The binder covers a mostly helical surface of a bacterial ABM domain-containing protein. Along it, an exposed proline, leucine and glycine lie among glutamines and charged side chains, with loops adding arginines nearby. The binder is a helical miniprotein of 93 residues.

Target sequence: MYIVNVPIQIKEGFKEQFVAGIKENASHAQNDESGCLQFNVIQDSNDSNRIWVYEVYKDEAAFAAHQQSPHYLKFRGMSDEWRADTSAQGAGRGCANIWPPDDDWS

Starting binder sequence: QLPPVSAESVREVLRELEAIFAKLGPGKLAELERAAEEAPDPESAAQAMMLVFQDNAKYISDEDFYGLIERVRENNPEVLQSYRSSNEASFFQ

Folding the sequences together gives this model.
């Protein structure tokens, strides 16, 4: 599995637009991409303008296919204006699963 | 395995982008054409024109945007793969 676990800082006043857009992107990923196993959009409990995305793909090729999808590219094109902080680092991109074993996931 | 980005693929994708950008007005169309023309090689031209396309997503209908990406993926997939790599590098800065 190929795991993406990244924070996103949303610009003040743009939370509603960003959340609506990323939910639509997540919905298309779940419905239209057989290689997308999970796509969670998660509210940070300590910062109302910070969210996390937790994404699970079959492999790195499935994640690359997501990033070439029309819904991803459109969302990225629209949402750059809504991001507050592009200096955020330490995001878990390309993480591997340790537990539960990959065969136990359904 | 995708071929390198060719000048022919750039011309094919640019032609489709020009049809979309003509709807946005002569200023936007000129910006697109300059981005492709001023690039030093086909890969850079593909990156520059796809960046201009994506940066104008809010002015482009879903039908035109989704349709363009699907046709590029089908007919000129190397253009999209090259752009994805560049876009990825800047995403997590």
């Amino acid at each position: 599995m190929y795991i993406v676990n990244v924070p996103i800082q949303i610009k003040e006043g743009f939370k509603e637009q960003f959340v609506a857009g990323i939910k639509e992107n997540a919905s298309h990923a779940q419905n239209d991409e057989s290689g997308c196993l999970q796509f969670n959009v998660i509210q940070d409990s300590n910062d109302s303008n910070r969210i996390w995305v937790y994404e699970v793909y079959k492999d790195e090729a499935a994640f690359a296919a997501h990033q070439q999808s029309p819904h991803y590219l459109k969302f990225r094109g629209m949402s750059d204006e809504w991001r507050a902080d592009t200096s955020a680092q330490g995001a878990g991109r390309g993480c591997a699963n340790i537990w539960p074993p990959d065969d136990d996931w359904s | 395995q995708l071929p390198p980005v060719s000048a022919e693929s750039v011309r094919e994708v640019l032609r489709e982008l020009e049809a979309i950008f003509a709807k946005l007005g002569p200023g936007k169309l000129a910006e697109l054409e300059r981005a492709a023309e001023e690039a030093p090689d086909p890969e850079s031209a593909a990156q520059a024109m796809m960046l201009v396309f994506q940066d104008n997503a809010k002015y482009i209908s879903d039908e035109d945007f989704y349709g363009l990406i699907e046709r590029v993926r089908e007919n000129n997939p190397e253009v999209l793969q090259s752009y994805r790599s560049s876009n990825e590098a800047s995403f997590f800065q």

Every structure and binding effect here is inferred by computation, and none is measured. Each mutant is built on, and compared with, the best design so far, called the template.

## Leu80Gln

Q: What happens when Leu80Gln puts a polar side chain into the binder's helix 5?

A: Computed binding stays about level, and the template stands. Leucine rests against target Gln68, while glutamine only grazes it. Elsewhere, binder Tyr83 meets target Leu73 and the backbone of binder Ser85 hydrogen-bonds to target Arg76, which may offset the loss.

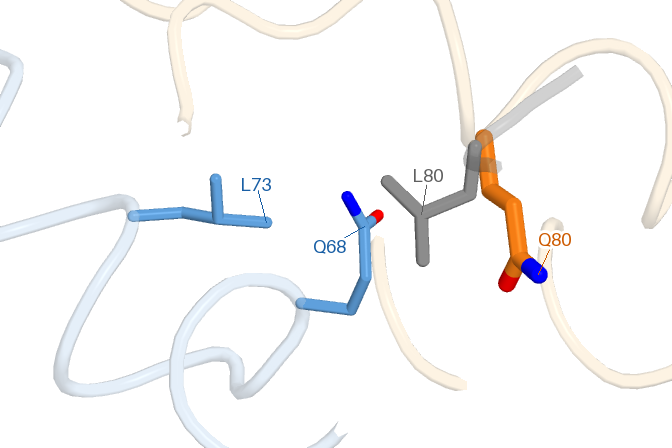
Leu80Gln, with the old side chain gray, the new one orange, and target Gln68 and Leu73 blue. The close-ups each come from a single predicted structure, whose polar contacts are dashed; the description keeps to bonds found in a majority of the models.

## Ala57Leu

Q: How does Ala57Leu, a larger side chain in helix 3, fare?

A: It scores about even with the template and is not kept. Alanine touches target Lys74 and Gly77, whereas leucine touches Gly77 and Met78. Binder Arg73 and Tyr83 gain contacts, but binder Gln54 loses its hold, so the changes appear to cancel.

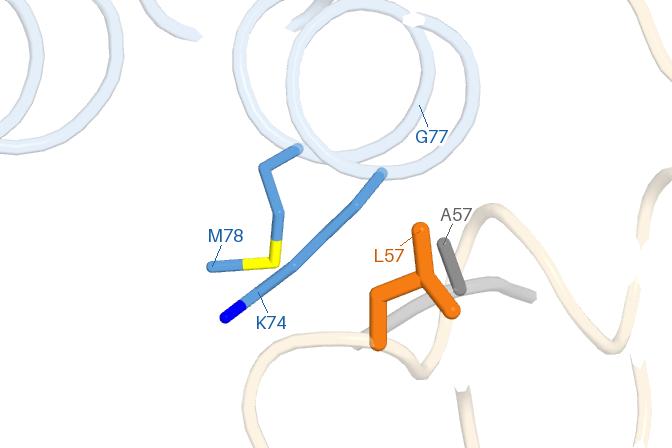
Ala57Leu beside target Lys74, Gly77 and Met78.

## Leu80Arg

Q: What does a positive charge do, in Leu80Arg?

A: The modelled interaction gets weaker. Leucine lies against target Gln68, but the mutant cannot be placed reliably, so its contacts are unknown. Since glutamine is tolerated here, arginine's length or charge is a likelier cause than polarity alone.

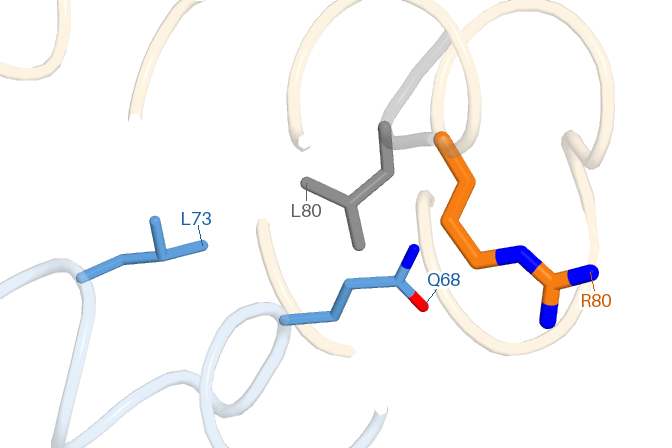
Leu80Arg laid onto the template's pose, with target Gln68 and Leu73.

## Asp62Leu/Asn87Gly

Q: Where does Asp62Leu/Asn87Gly, changing helices 4 and 5 together, land?

A: Far below the template, with no dependable bound arrangement. Binder Asp62 sits near the like-charged target Glu24 but forms a salt bridge with target Lys74, which leucine cannot make. Binder Asn87 only brushes target Arg76, though glycine could loosen its helix. Either swap may be responsible.

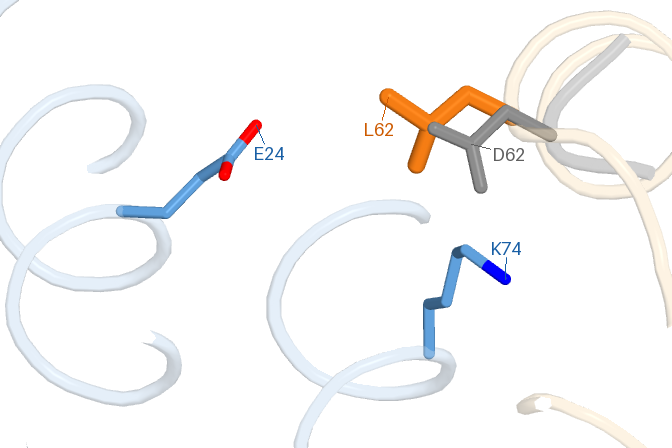
Asp62Leu with target Glu24 and Lys74.

## Ile60Trp/Glu88Gln

Q: And Ile60Trp/Glu88Gln, which enlarges a loop residue and removes a charge from helix 5?

A: Computed binding goes down sharply, and the binder's placement becomes uncertain. In the template, the Ile60 backbone hydrogen-bonds to target Lys74, and the binder's Glu88 bonds to target Gln67. Tryptophan might distort the loop, or the lost charge might matter; the pair cannot separate these explanations.

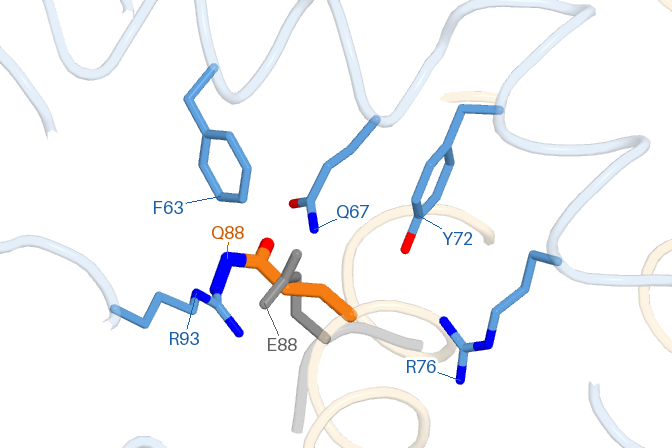
Glu88Gln among target Phe63, Gln67, Tyr72, Arg76 and Arg93.

## Arg84Leu

Q: Does trading charge for a nonpolar group in helix 5, with Arg84Leu, matter?

A: The modelled interaction is essentially unchanged, so arginine stays. It has no consistent target partner in this template, while leucine reaches target Gln68. The binder also shifts, adding contacts with target Lys74 and Arg93 and losing one with Gly77, for no clear net benefit.

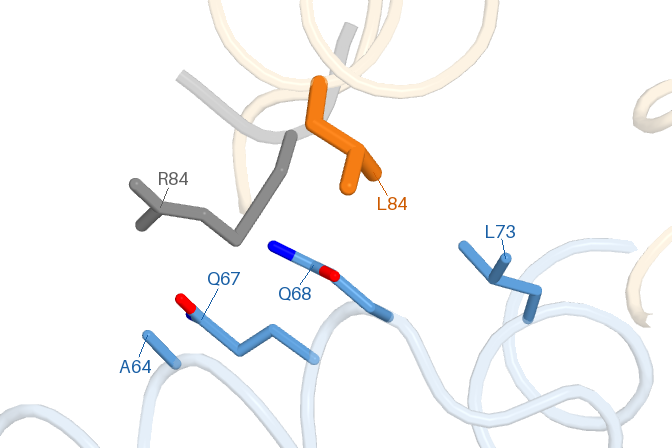
Arg84Leu near target Ala64, Gln67, Gln68 and Leu73.

## Ala57Tyr

Q: What follows when Ala57Tyr brings an aromatic ring into helix 3?

A: The mutant scores far below the template and has no trustworthy pose. Alanine fits against target Lys74 and Gly77, where glycine's lack of a side chain lets helices approach closely. That space accepts leucine but probably not a larger, rigid ring.

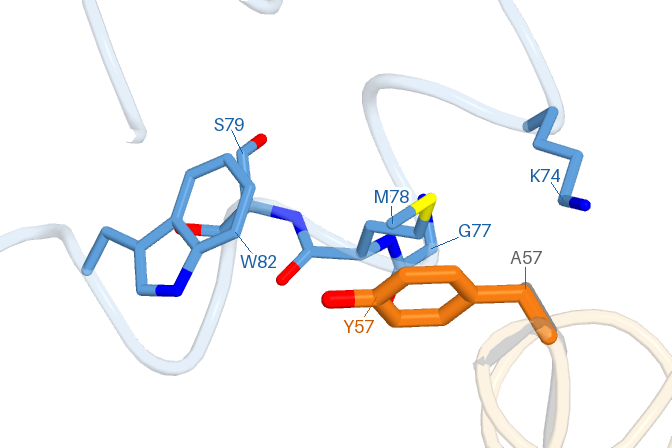
Ala57Tyr laid onto the template's pose, with target Lys74, Gly77, Met78, Ser79 and Trp82.

## Glu70Leu

Q: What comes of Glu70Leu, replacing an acid in helix 4?

A: Computed binding goes up, and this mutant becomes the template. Both side chains lie against target Pro70, whose nonpolar ring plausibly suits leucine better than a charged group. Binder Arg84 also gains a hydrogen bond to target Gln67, and binder Phe91 meets target Tyr72.

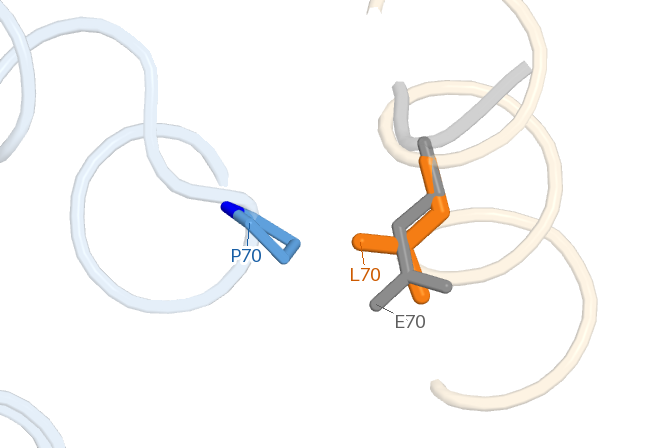
Glu70Leu beside target Pro70.

## Gln81Glu

Q: Gln81Glu adds a charge to helix 5 with little change in shape. What is the effect?

A: The modelled interaction gets stronger, and the swap joins Leu70 in the template. Glutamine hardly reaches target Gln68, whereas glutamate hydrogen-bonds to it. A carboxylate is a good acceptor, which seems to outweigh binder Glu88 now lying near another acid, target Glu60.

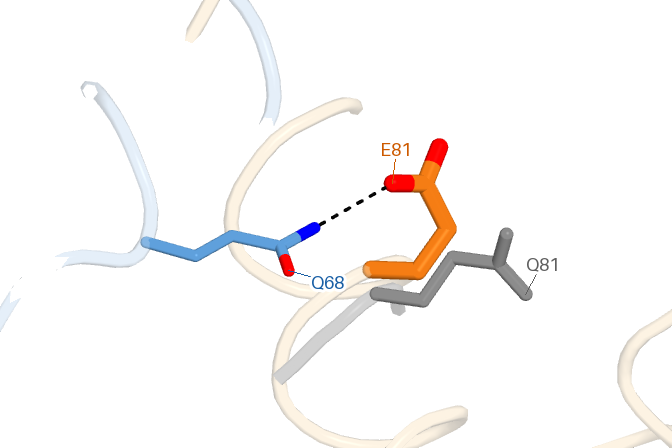
Gln81Glu beside target Gln68.

## Pro26Gly

Q: How does the binder respond to Pro26Gly, a more flexible backbone in helix 2?

A: Computed binding holds steady, and proline is retained. Neither residue makes lasting contact with the target, so any added flexibility apparently has little bearing on the interface.

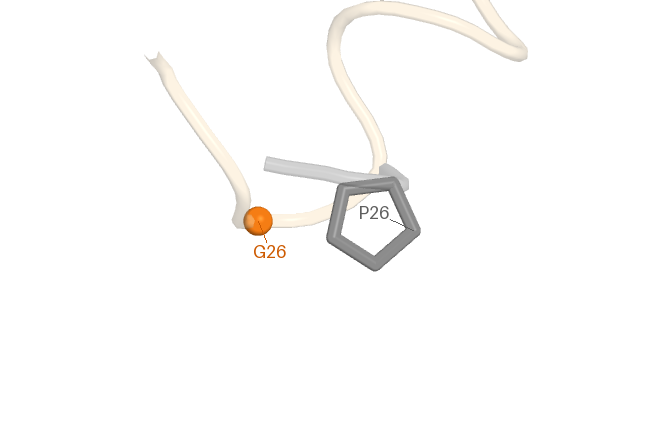
Pro26Gly, with the old binder laid onto the new pose and no target residue close enough to draw.

## Glu81Phe

Q: Suppose the binder's new glutamate turns aromatic, in Glu81Phe?

A: The modelled interaction gets much weaker. The hydrogen bond to target Gln68 disappears, and the ring scarcely touches that residue. Binder Phe91 also loses target Tyr72. This position seems to reward a polar partner for Gln68 over hydrophobic bulk.

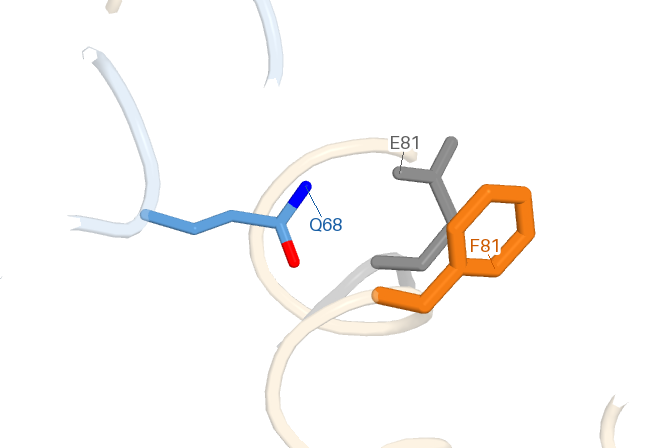
Glu81Phe beside target Gln68.

## Gln54Tyr

Q: What does Gln54Tyr do in helix 3?

A: It sends computed binding far down, leaving no convincing pose. Glutamine hydrogen-bonds to the backbone of target Leu73 and lies over target Gly77. Tyrosine may be too bulky so near the target's main chain, and its hydroxyl would sit differently from the amide.

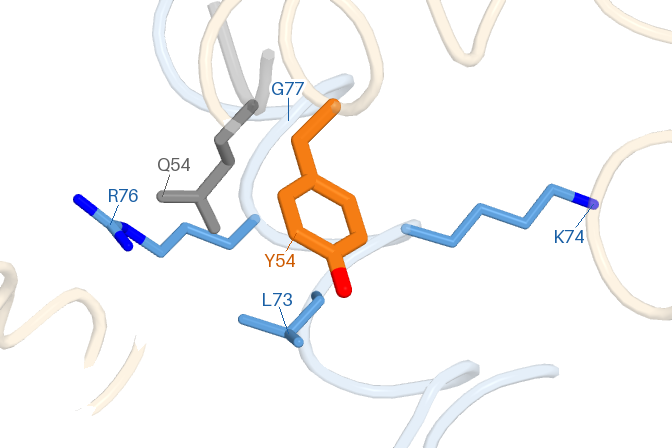
Gln54Tyr with target Leu73, Lys74, Arg76 and Gly77.

## Ala57Leu/Glu81Asp

Q: How does Ala57Leu/Glu81Asp, lengthening one side chain and shortening another, compare?

A: It scores far below the template, and its placement is unresolved. In the template, Ala57 touches target Gly77 and Glu81 bonds to target Gln68. Ala57Leu alone is neutral, so suspicion falls on aspartate's shorter reach. That comparison uses an earlier template, however, and the swaps could act together.

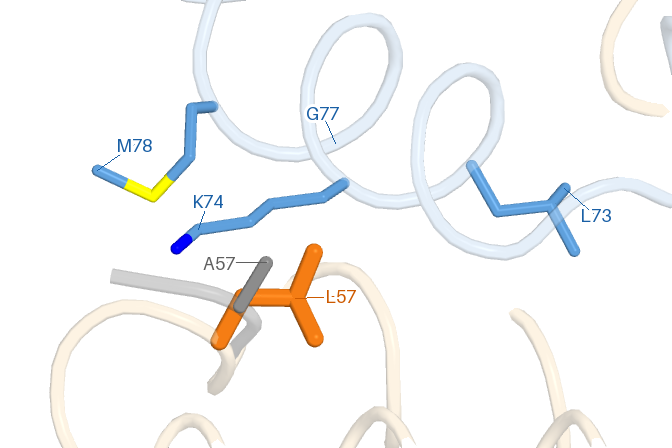
Ala57Leu with target Leu73, Lys74, Gly77 and Met78.

## Tyr83Phe/Phe92Tyr

Q: Tyr83Phe/Phe92Tyr removes one hydroxyl from helix 5 and adds another. What results?

A: The mutant scores above the template, and both swaps carry forward. Binder Phe83 settles against target Leu73, which tyrosine only skims, a plausible hydrophobic gain. Binder Tyr92 keeps the contact with target Arg93 but loses target Val6. Meanwhile, binder Gln54 gives up its bond to the target's Leu73 backbone and, along with binder Asn87, engages target Arg76. Neither swap can take sole credit.

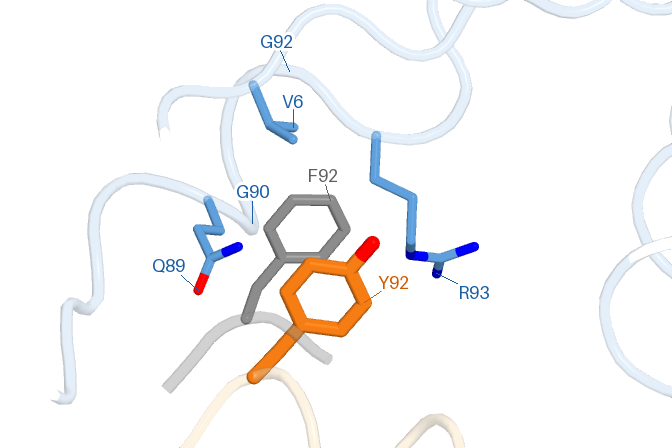
Phe92Tyr among target Val6, Gln89, Gly90, Gly92 and Arg93.

## Arg84Thr/Phe91Glu

Q: What if Arg84Thr/Phe91Glu makes helix 5 more negative?

A: Computed binding goes down. Binder Arg84 now lies along target Ala64, Gln67 and Gln68 and hydrogen-bonds to Gln67; threonine retains only Gln68. Binder Phe91 rests on target Arg76 and Arg83, while glutamate makes only glancing contacts despite its complementary charge. Both losses may contribute.

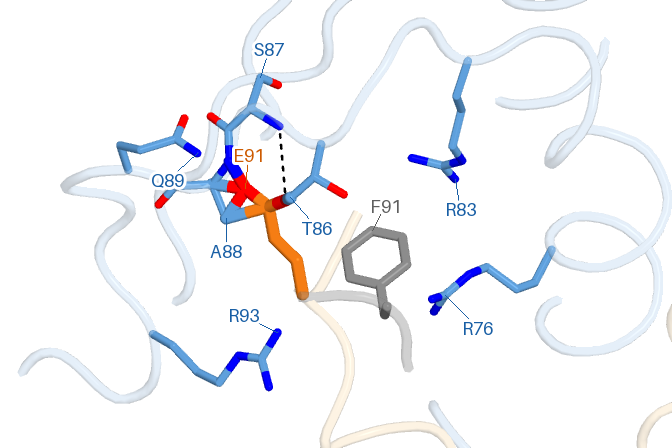
Phe91Glu with target residues including Arg76, Arg83, Thr86, Gln89 and Arg93.

## Arg84Ile

Q: And Arg84Ile, a branched, nonpolar swap on its own?

A: The modelled interaction gets weaker. Isoleucine touches target Gln67 and Leu73 but forfeits the hydrogen bond and the contacts with target Ala64 and Gln68. The neutral result for leucine comes from a template where arginine is not yet engaged, which may explain the difference. Isoleucine also tends to suit helices less well.

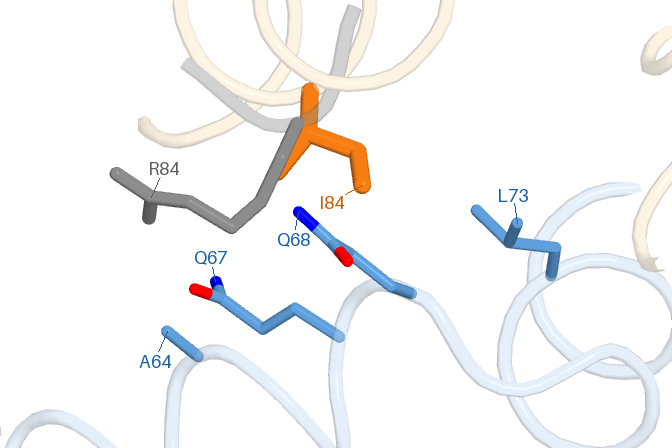
Arg84Ile near target Ala64, Gln67, Gln68 and Leu73.

## Ser85Arg

Q: What does an arginine next door in helix 5, Ser85Arg, do?

A: It scores about the same as the template and is not adopted. Neither serine nor arginine finds a stable partner on the target, so the extra length and charge appear to go unused.

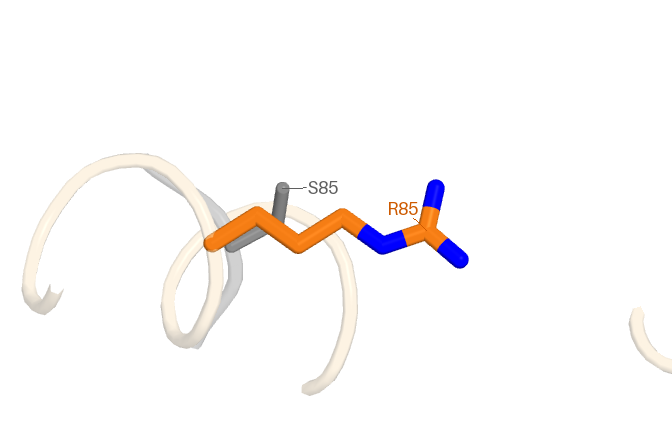
Ser85Arg, with no target residue close enough to draw.

## What the target asks of a binder

The best design is the template established by Tyr83Phe/Phe92Tyr. It carries Glu70Leu/Gln81Glu/Tyr83Phe/Phe92Tyr, scores far above the start, and has a confidently predicted interface.

Final binder sequence: QLPPVSAESVREVLRELEAIFAKLGPGKLAELERAAEEAPDPESAAQAMMLVFQDNAKYISDEDFYGLILRVRENNPEVLESFRSSNEASFYQ

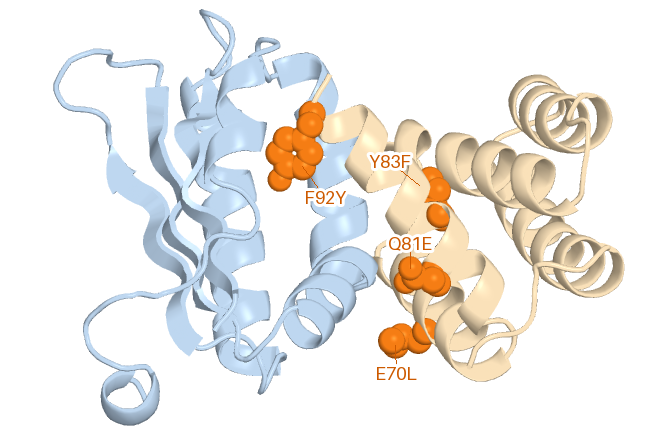
The final complex, with the target pale blue, the binder pale orange, and side chains that differ from the start as orange spheres.

The predictions favor hydrophobic cover for target Pro70 and Leu73, supplied by binder Phe65, Tyr66, Ile69, Leu70 and Phe83. Beside that patch they favor long polar side chains: binder Glu81 bonds to target Gln68, and binder Arg84 and Glu88 bond to target Gln67. Salt bridges join binder Lys58, Asp62 and Glu88 to target Glu81, Lys74 and Arg93, respectively. Aromatic rings at binder positions 91 and 92 lie against the target's arginines.

The predictions disfavor tyrosine at binder positions 54 and 57, close over target Gly77, as well as arginine at binder position 80, phenylalanine at 81, and isoleucine in place of an engaged Arg84. Less certainly, because the evidence comes from paired swaps, they favor keeping the binder's Ile60, Asp62, Asn87, Glu88 and Phe91, and preserving glutamate's full reach at position 81.